Student: Which surface does this nanobody cover on its target, a bacterial addiction module antidote protein of the HigA family?

The target sequence: MKKLTPIHPGNILLEEFLVPLSINMRQLALAIHVPSGRISQIINGKRDITVNTAYRLGKYFRTGPEFWLNLQQQYNLRINFEDWNQIKSTVPFCDHLAA

The starting nanobody: QVQLQESGGGLVQAGGSLRLSCAASGGIYNIKDLGWFRQAPGKEREFVAASLWLLGRTYYADSVRGRFTISRDNAKNTVYLEMNSLKPEDTAVYYCAATGRSLSGDPYSPVEKFWGQGTQVTVSS

Here is the predicted structure of the unmutated complex.
């Protein structure tokens, strides 16, 4: 089965908020007081949504910051799943855990 | 093909009310978001209100918050705009807008945006 490409939170920002509300990247950057290059990089999947940016987006769109951080975290887990498989095989269970 | 049919525009005195309707038919598209924009003569089209599918939220432009109310009937793909306490500066052509994704395409296809032909709202002082 072919794995689905994870959706970057920048795609959610673009397609679920900016497009339907007709807000462009410059307007958003000005409204939330960040450089417009940051918004562009997020939307193009080249930059993570940080806690600071999540607070700003969460306020502006009334989603709360967790909405954005959860999307980012889910994306990060999915793109690094192969790392988990390697880690899982080399990192042992703690010796002190009850069976 | 997405088709949007607006109705309810007209002439009203300042302080009055109007109710706009827009019925969307999606053809091969799943209609996702529905909203209203307006354009006054010589000005750019501006956002008025939207009902977004994601999170079930509604959004309003600052200039209409508290006076206009958006609602939708998902079964009919119809969106309404109740406009109260109308002012002369609300005079504009009001456009219905929709976003949707093709049912016959890749499920990760970008959303597309569609516009109605507009309905004139004129608020006399």
């Amino acid at each position: 089965m072919k794995k689905l490409t994870p959706i970057h939170p920048g795609n959610i920002l673009l397609e679920e908020f900016l497009v339907p509300l007709s807000i462009n990247m410059r307007q958003l950057a000005l409204a939330i007081h960040v450089p417009s290059g940051r918004i562009s990089q997020i939307i193009n999947g080249k930059r993570d949504i940080t806690v600071n940016t999540a607070y700003r987006l969460g306020k502006y769109f009334r989603t709360g910051p967790e909405f954005w951080l959860n999307l980012q975290q889910q994306y990060n887990l999915r793109i690094n799943f192969e790392d988990w498989n390697q880690i899982k095989s080399t990192v042992p269970f703690c010796d002190h855990l009850a069976a | 093909q997405v088709q949007l049919q607006e109705s309810g525009g007209g002439l009203v005195q300042a302080g009055g009310s109007l109710r706009l309707s827009c019925a969307a038919s999606g053809g091969i598209y799943n209609i996702k978001d529905l909203g209203w924009f307006r354009q006054a003569p010589g000005k750019e089209r501006e956002f008025v209100a939207a009902s977004l599918w994601l999170l079930g939220r509604t959004y309003y432009a600052d200039s209409v918050r508290g006076r206009f109310t958006i609602s939708r009937d998902n079964a009919k793909n119809t969106v309404y705009l109740e406009m109260n306490s109308l002012k002369p500066e609300d005079t504009a052509v009001y456009y219905c807008a929709a976003t949707g994704r093709s049912l016959s395409g890749d499920p990760y296809s970008p959303v597309e945006k569609f516009w109605g032909q507009g309905t004139q709202v004129t608020v006399s002082s």

Tutor: It covers a helical patch including target E15, E16, F17, P20, L21, F61 and F67, plus nearby loops. Numbering runs sequentially along each chain, without an antibody scheme. All structures and binding effects here come from calculation, not experiment.

Student: What do K to Y at position 32 and Y to F at position 108 do?

Tutor: Computed binding goes down sharply. Binder K32 in CDR1 forms a salt bridge with target E16, and Y108 in CDR3 rests on target L4 and I7. The candidate cannot be placed reliably; losing that positive charge may contribute.

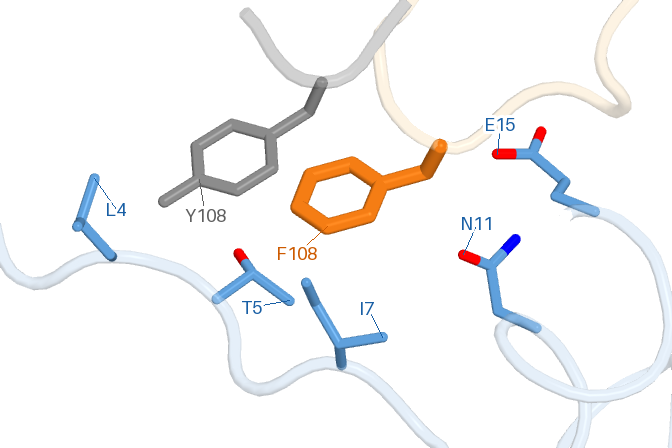
Y to F at position 108, overlaid on the earlier pose near target L4 and I7, with the old side chain gray, the new orange and target residues blue. In every panel, a dashed line is a polar contact in that particular model; the text follows the consensus of the predictions, so the two can differ.

Student: And L to D at position 52 with P to L at position 110?

Tutor: Computed binding goes far down, with no dependable pose. Binder L52 in CDR2 lies against target P20 and L21, nonpolar neighbours that probably disfavor a charge. P110 in CDR3, which grazes target E15, could matter too.

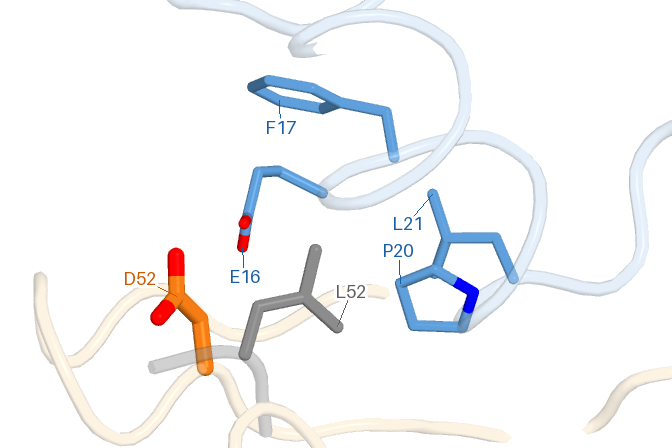
L to D at position 52, overlaid on the earlier pose near target P20 and L21.

Student: What about L to F at position 52, Y to M at position 59 and R to L at position 101?

Tutor: Computed binding goes down steeply, and placement is uncertain. Binder Y59 in CDR2 touches target L21 and F61 and hydrogen-bonds to the F61 backbone, while R101 in CDR3 pairs with target E15 and E16. The replacements remove that hydroxyl and charge and add bulk at 52, so blame is unclear.

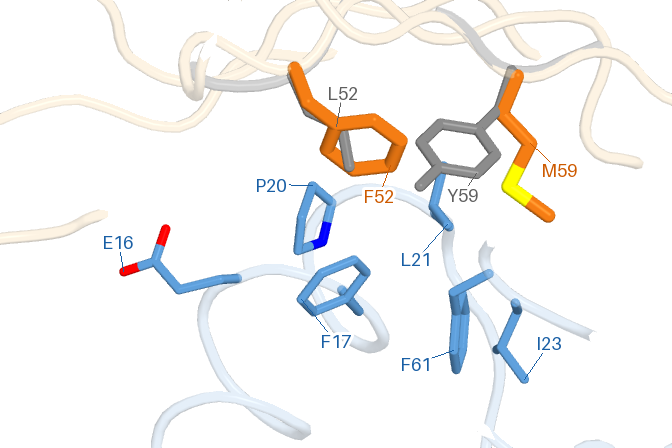
Y to M at position 59 and L to F at position 52, overlaid on the earlier pose near target L21 and F61.

Student: How about P to K at position 110 and K to T at position 113?

Tutor: Again computed binding goes a long way down, without a trustworthy pose. Binder K113 in CDR3 hydrogen-bonds to target S22 and the backbone of V19 and P20. Threonine may be too short for that, though losing proline could also unsettle the loop.

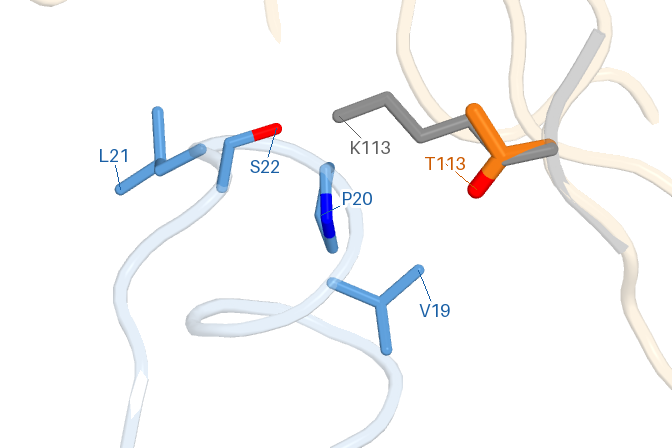
K to T at position 113, overlaid on the earlier pose near target V19, P20 and S22.

Student: What follows from D to N at position 33 and G to A at position 100?

Tutor: Computed binding goes up, making this the working design. Binder D33 in CDR1 puts a negative charge near target E16; asparagine hydrogen-bonds to it instead and still touches P20. Relieved repulsion is plausible, but A100 in CDR3 might help without any steady contact. Elsewhere, binder L52 gains target F17 and Y108 gains T5, while framework F37 loses L21 and K113 loses its bond to P20.

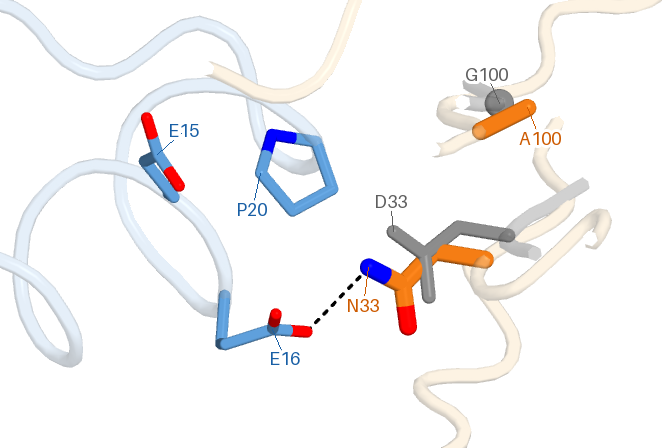
D to N at position 33 and G to A at position 100, near target E16 and P20.

Student: And K to R at position 32, T to Y at position 58 and Y to M at position 108?

Tutor: Computed binding goes up, and all three carry forward. Binder R32 keeps the salt bridge to target E16, and Y58 in CDR2 just brushes target R62. M108 keeps target T5 and I7 but gives up L4 and the backbone hydrogen bond, while binder L54 loses target F17. These contacts don't explain the gain.

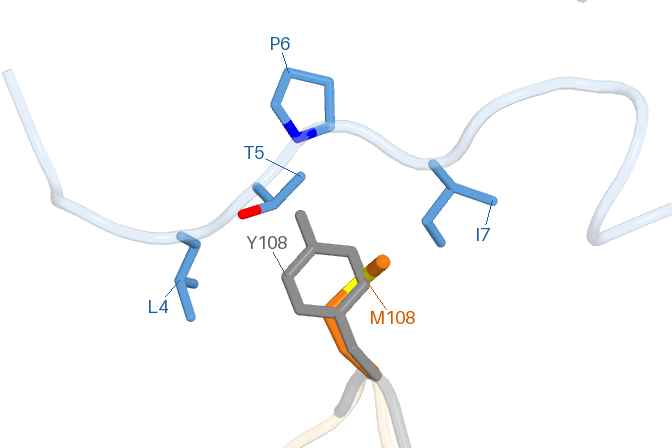
Y to M at position 108, near target L4, T5 and I7.

Student: What does Y to T at position 58 do alone?

Tutor: Computed binding goes down heavily, leaving no credible pose. So the tyrosine matters in this working design, although earlier designs manage with threonine. Its faint touch on target R62 hardly accounts for that; perhaps it supports CDR2.

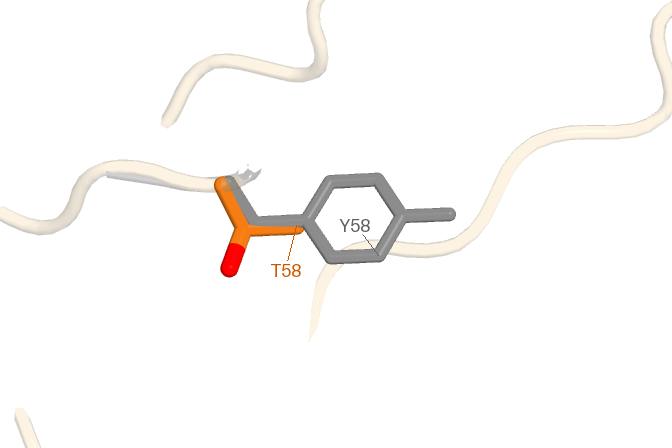
Y to T at position 58, overlaid on the earlier pose, with no target residue close enough to draw.

Student: How do L to I at position 52 and L to W at position 54 fare?

Tutor: Computed binding goes far down, and the pose is unresolved. In CDR2, binder L52 meets target F17, P20 and L21, and L54 meets E16 and F67. Both replacements are hydrophobic, so shape or size may be the trouble.

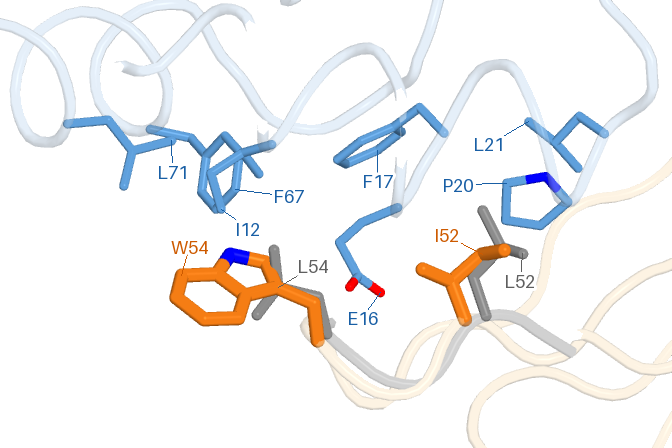
L to W at position 54 and L to I at position 52, near target F17, L21 and F67.

Student: And L to K at position 54, T to I at position 99 and V to R at position 111?

Tutor: Computed binding goes down sharply, with no reliable placement. In CDR3, binder T99 touches target P20, and V111 lies against target E15, hydrogen-bonding to it through the backbone. Positive charges might seem suited to this acidic area, but lysine could sit poorly beside target F67.

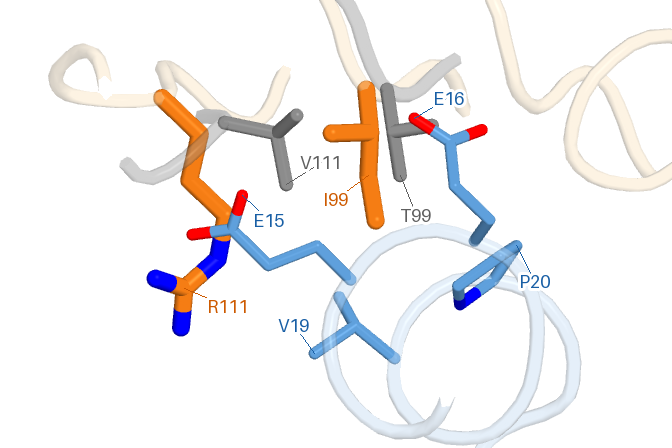
V to R at position 111 and T to I at position 99, overlaid on the earlier pose near target E15 and P20.

Student: What about Y to R at position 59 with T to S at position 99?

Tutor: Computed binding goes down greatly, and the arrangement is doubtful. Arginine puts a charge where the binder's ring meets target L21 and F61, and serine removes a methyl group near target P20. Either could cost nonpolar contact.

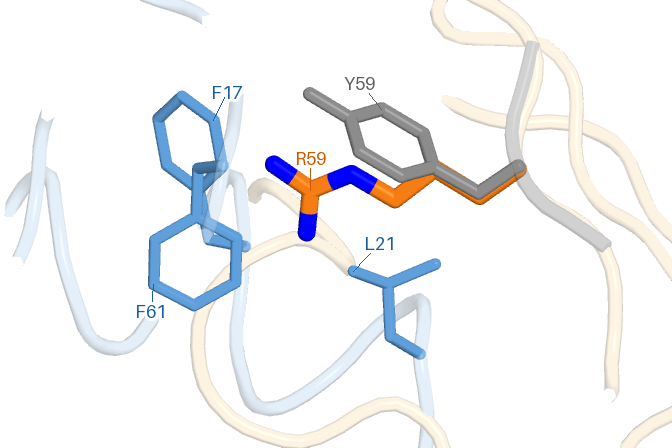
Y to R at position 59, overlaid on the earlier pose near target L21 and F61.

Student: What happens with I to R at position 28 and M to N at position 108?

Tutor: Computed binding goes up, and both join the working design. Binder position 28 in CDR1 makes no steady contact before or after. N108 trades methionine's contacts with target T5 and I7 for a hydrogen bond to the T5 backbone. A small polar group may suit that loop, though neither replacement is isolated.

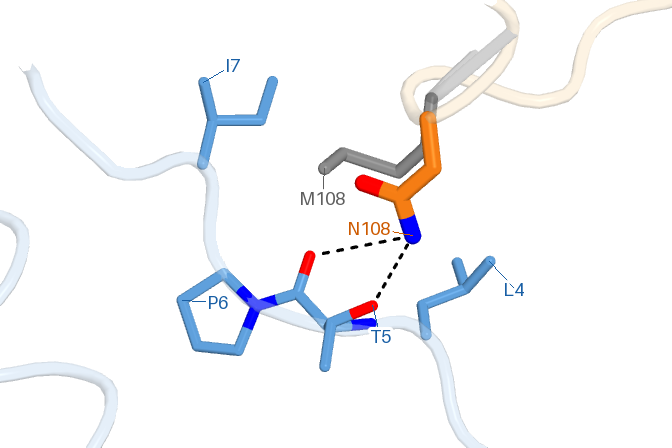
M to N at position 108, near target T5 and I7.

Student: And L to M at position 54 with T to I at position 99?

Tutor: Computed binding goes down. Binder M54 keeps target E16 and F67 and adds I12 and F17, while I99 still touches P20. The wider contact brings no predicted benefit, and doesn't explain the loss.

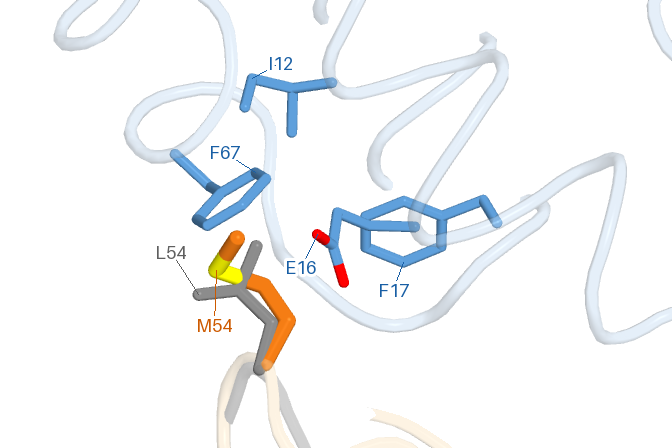
L to M at position 54, near target I12, E16, F17 and F67.

Student: What does N to H at position 33 do?

Tutor: Computed binding goes down by a wide margin. Histidine keeps the hydrogen bond to target E16 and the contact with P20, and also presses against E16. Binder L55 shifts from target T63 to F17, and F37 regains L21. The larger ring may crowd the site.

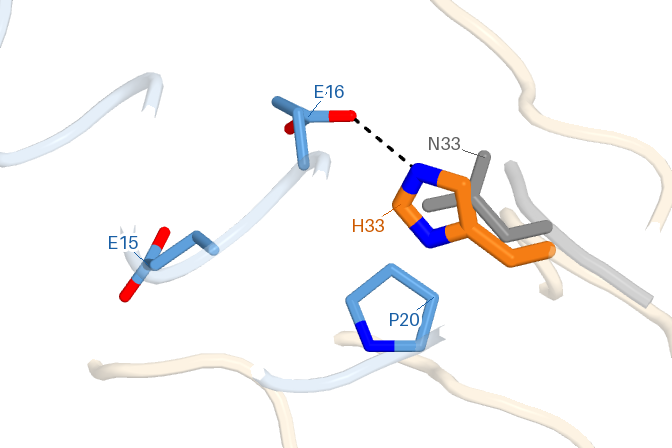
N to H at position 33, near target E16 and P20.

Student: And V to I at position 111?

Tutor: Computed binding holds about level, so valine stays. Isoleucine keeps both the contact and the backbone hydrogen bond with target E15; its extra carbon apparently adds little.

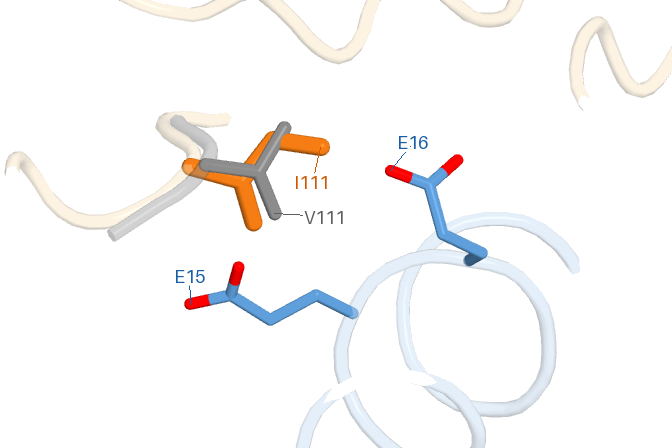
V to I at position 111, near target E15 and E16.

Student: How does L to V at position 55 fare?

Tutor: Computed binding goes up, and the working design takes valine. This CDR2 residue keeps target F67 and exchanges T63 for F17, although binder K113 loses its hydrogen bond to target S22. The shorter side chain probably fits better against the aromatic rings.

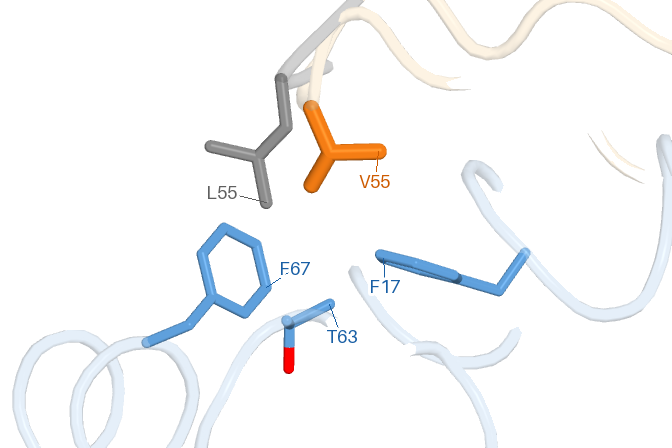
L to V at position 55, near target F17, T63 and F67.

Student: What about R to H at position 101, N to R at position 108 and V to Y at position 111?

Tutor: Computed binding goes down steeply, with no convincing pose. Mostly neutral histidine is unlikely to keep binder R101's salt bridges to target E15 and E16. The other replacements add bulk where the binder meets target T5 and E15, so the causes are entangled.

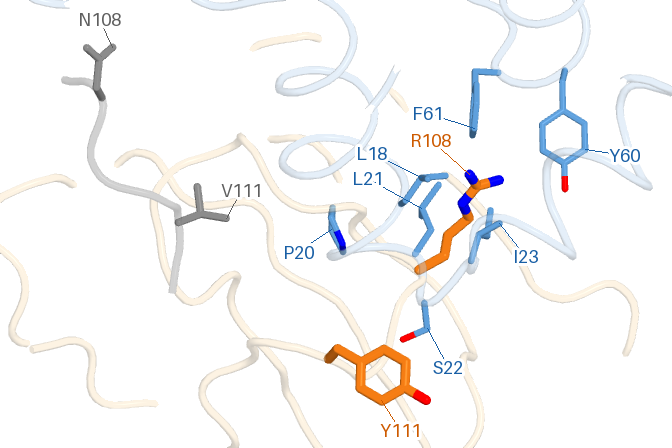
N to R at position 108 and V to Y at position 111, overlaid on the earlier pose, with target L18, L21 and F61 among the residues drawn.

Student: And L to W at position 54 with N to Y at position 108?

Tutor: Computed binding goes far down. Binder W54 adds target I12 and L71 to its contacts, and Y108 spreads over target L4 through I7, keeping the T5 backbone bond. Those contacts don't explain the drop, though tryptophan may be too bulky.

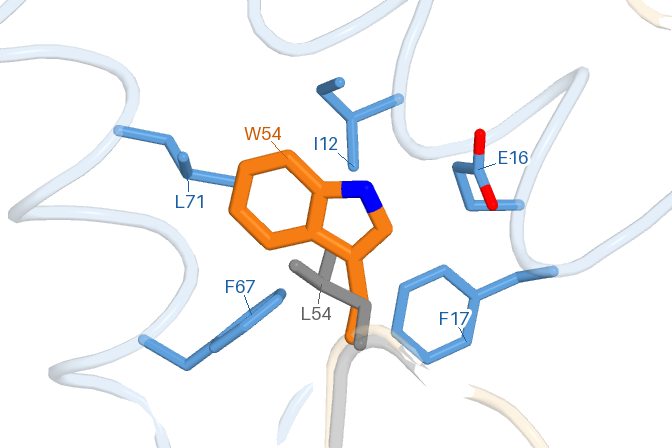
L to W at position 54, near target I12, E16, F67 and L71.

Student: What comes of L to Y at position 52, N to D at position 108 and V to I at position 111?

Tutor: Computed binding goes down markedly, and placement is unreliable. Isoleucine is neutral alone in an earlier design, so suspicion falls on tyrosine crowding target F17, P20 and L21, or aspartate being unable to donate a hydrogen bond to the T5 backbone.

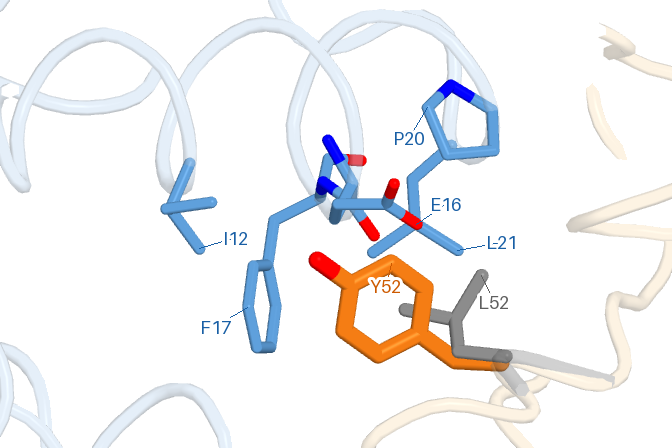
L to Y at position 52, overlaid on the earlier pose near target F17, P20 and L21.

Student: Which design is best overall?

Tutor: The one that gains V55, with a confidently modelled interface and computed binding far above the start. It also carries R28, R32, N33, Y58, A100 and N108.

Its sequence: QVQLQESGGGLVQAGGSLRLSCAASGGRYNIRNLGWFRQAPGKEREFVAASLWLVGRYYYADSVRGRFTISRDNAKNTVYLEMNSLKPEDTAVYYCAATARSLSGDPNSPVEKFWGQGTQVTVSS

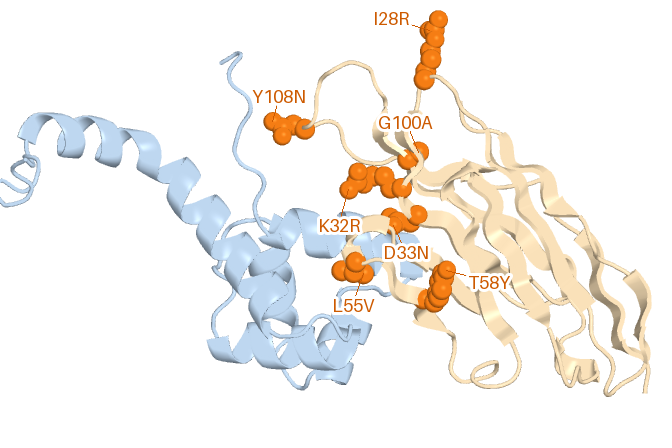
The whole final complex, target pale blue and binder pale orange, with side chains that differ from the start as orange spheres.

Student: So what does this target want from a binder?

Tutor: The predictions favor positive binder residues at 32 and 101 facing the acidic patch of target E15 and E16, with a compact, neutral hydrogen-bonding residue at 33. Over target F17, P20, L21 and F67, they favor modest aliphatic side chains: leucine at 52 and 54, valine at 55. Binder Y59, N108 and K113 bond to the target backbone at F61, T5 and V19, and Y58 matters despite scant contact. Valine or isoleucine serves at 111.

They disfavor histidine at 33 and, less certainly because those replacements come in groups, bulky rings or charges at 52 and 54 and the loss of Y59 or R101. Touching more of the target does not by itself raise predicted binding.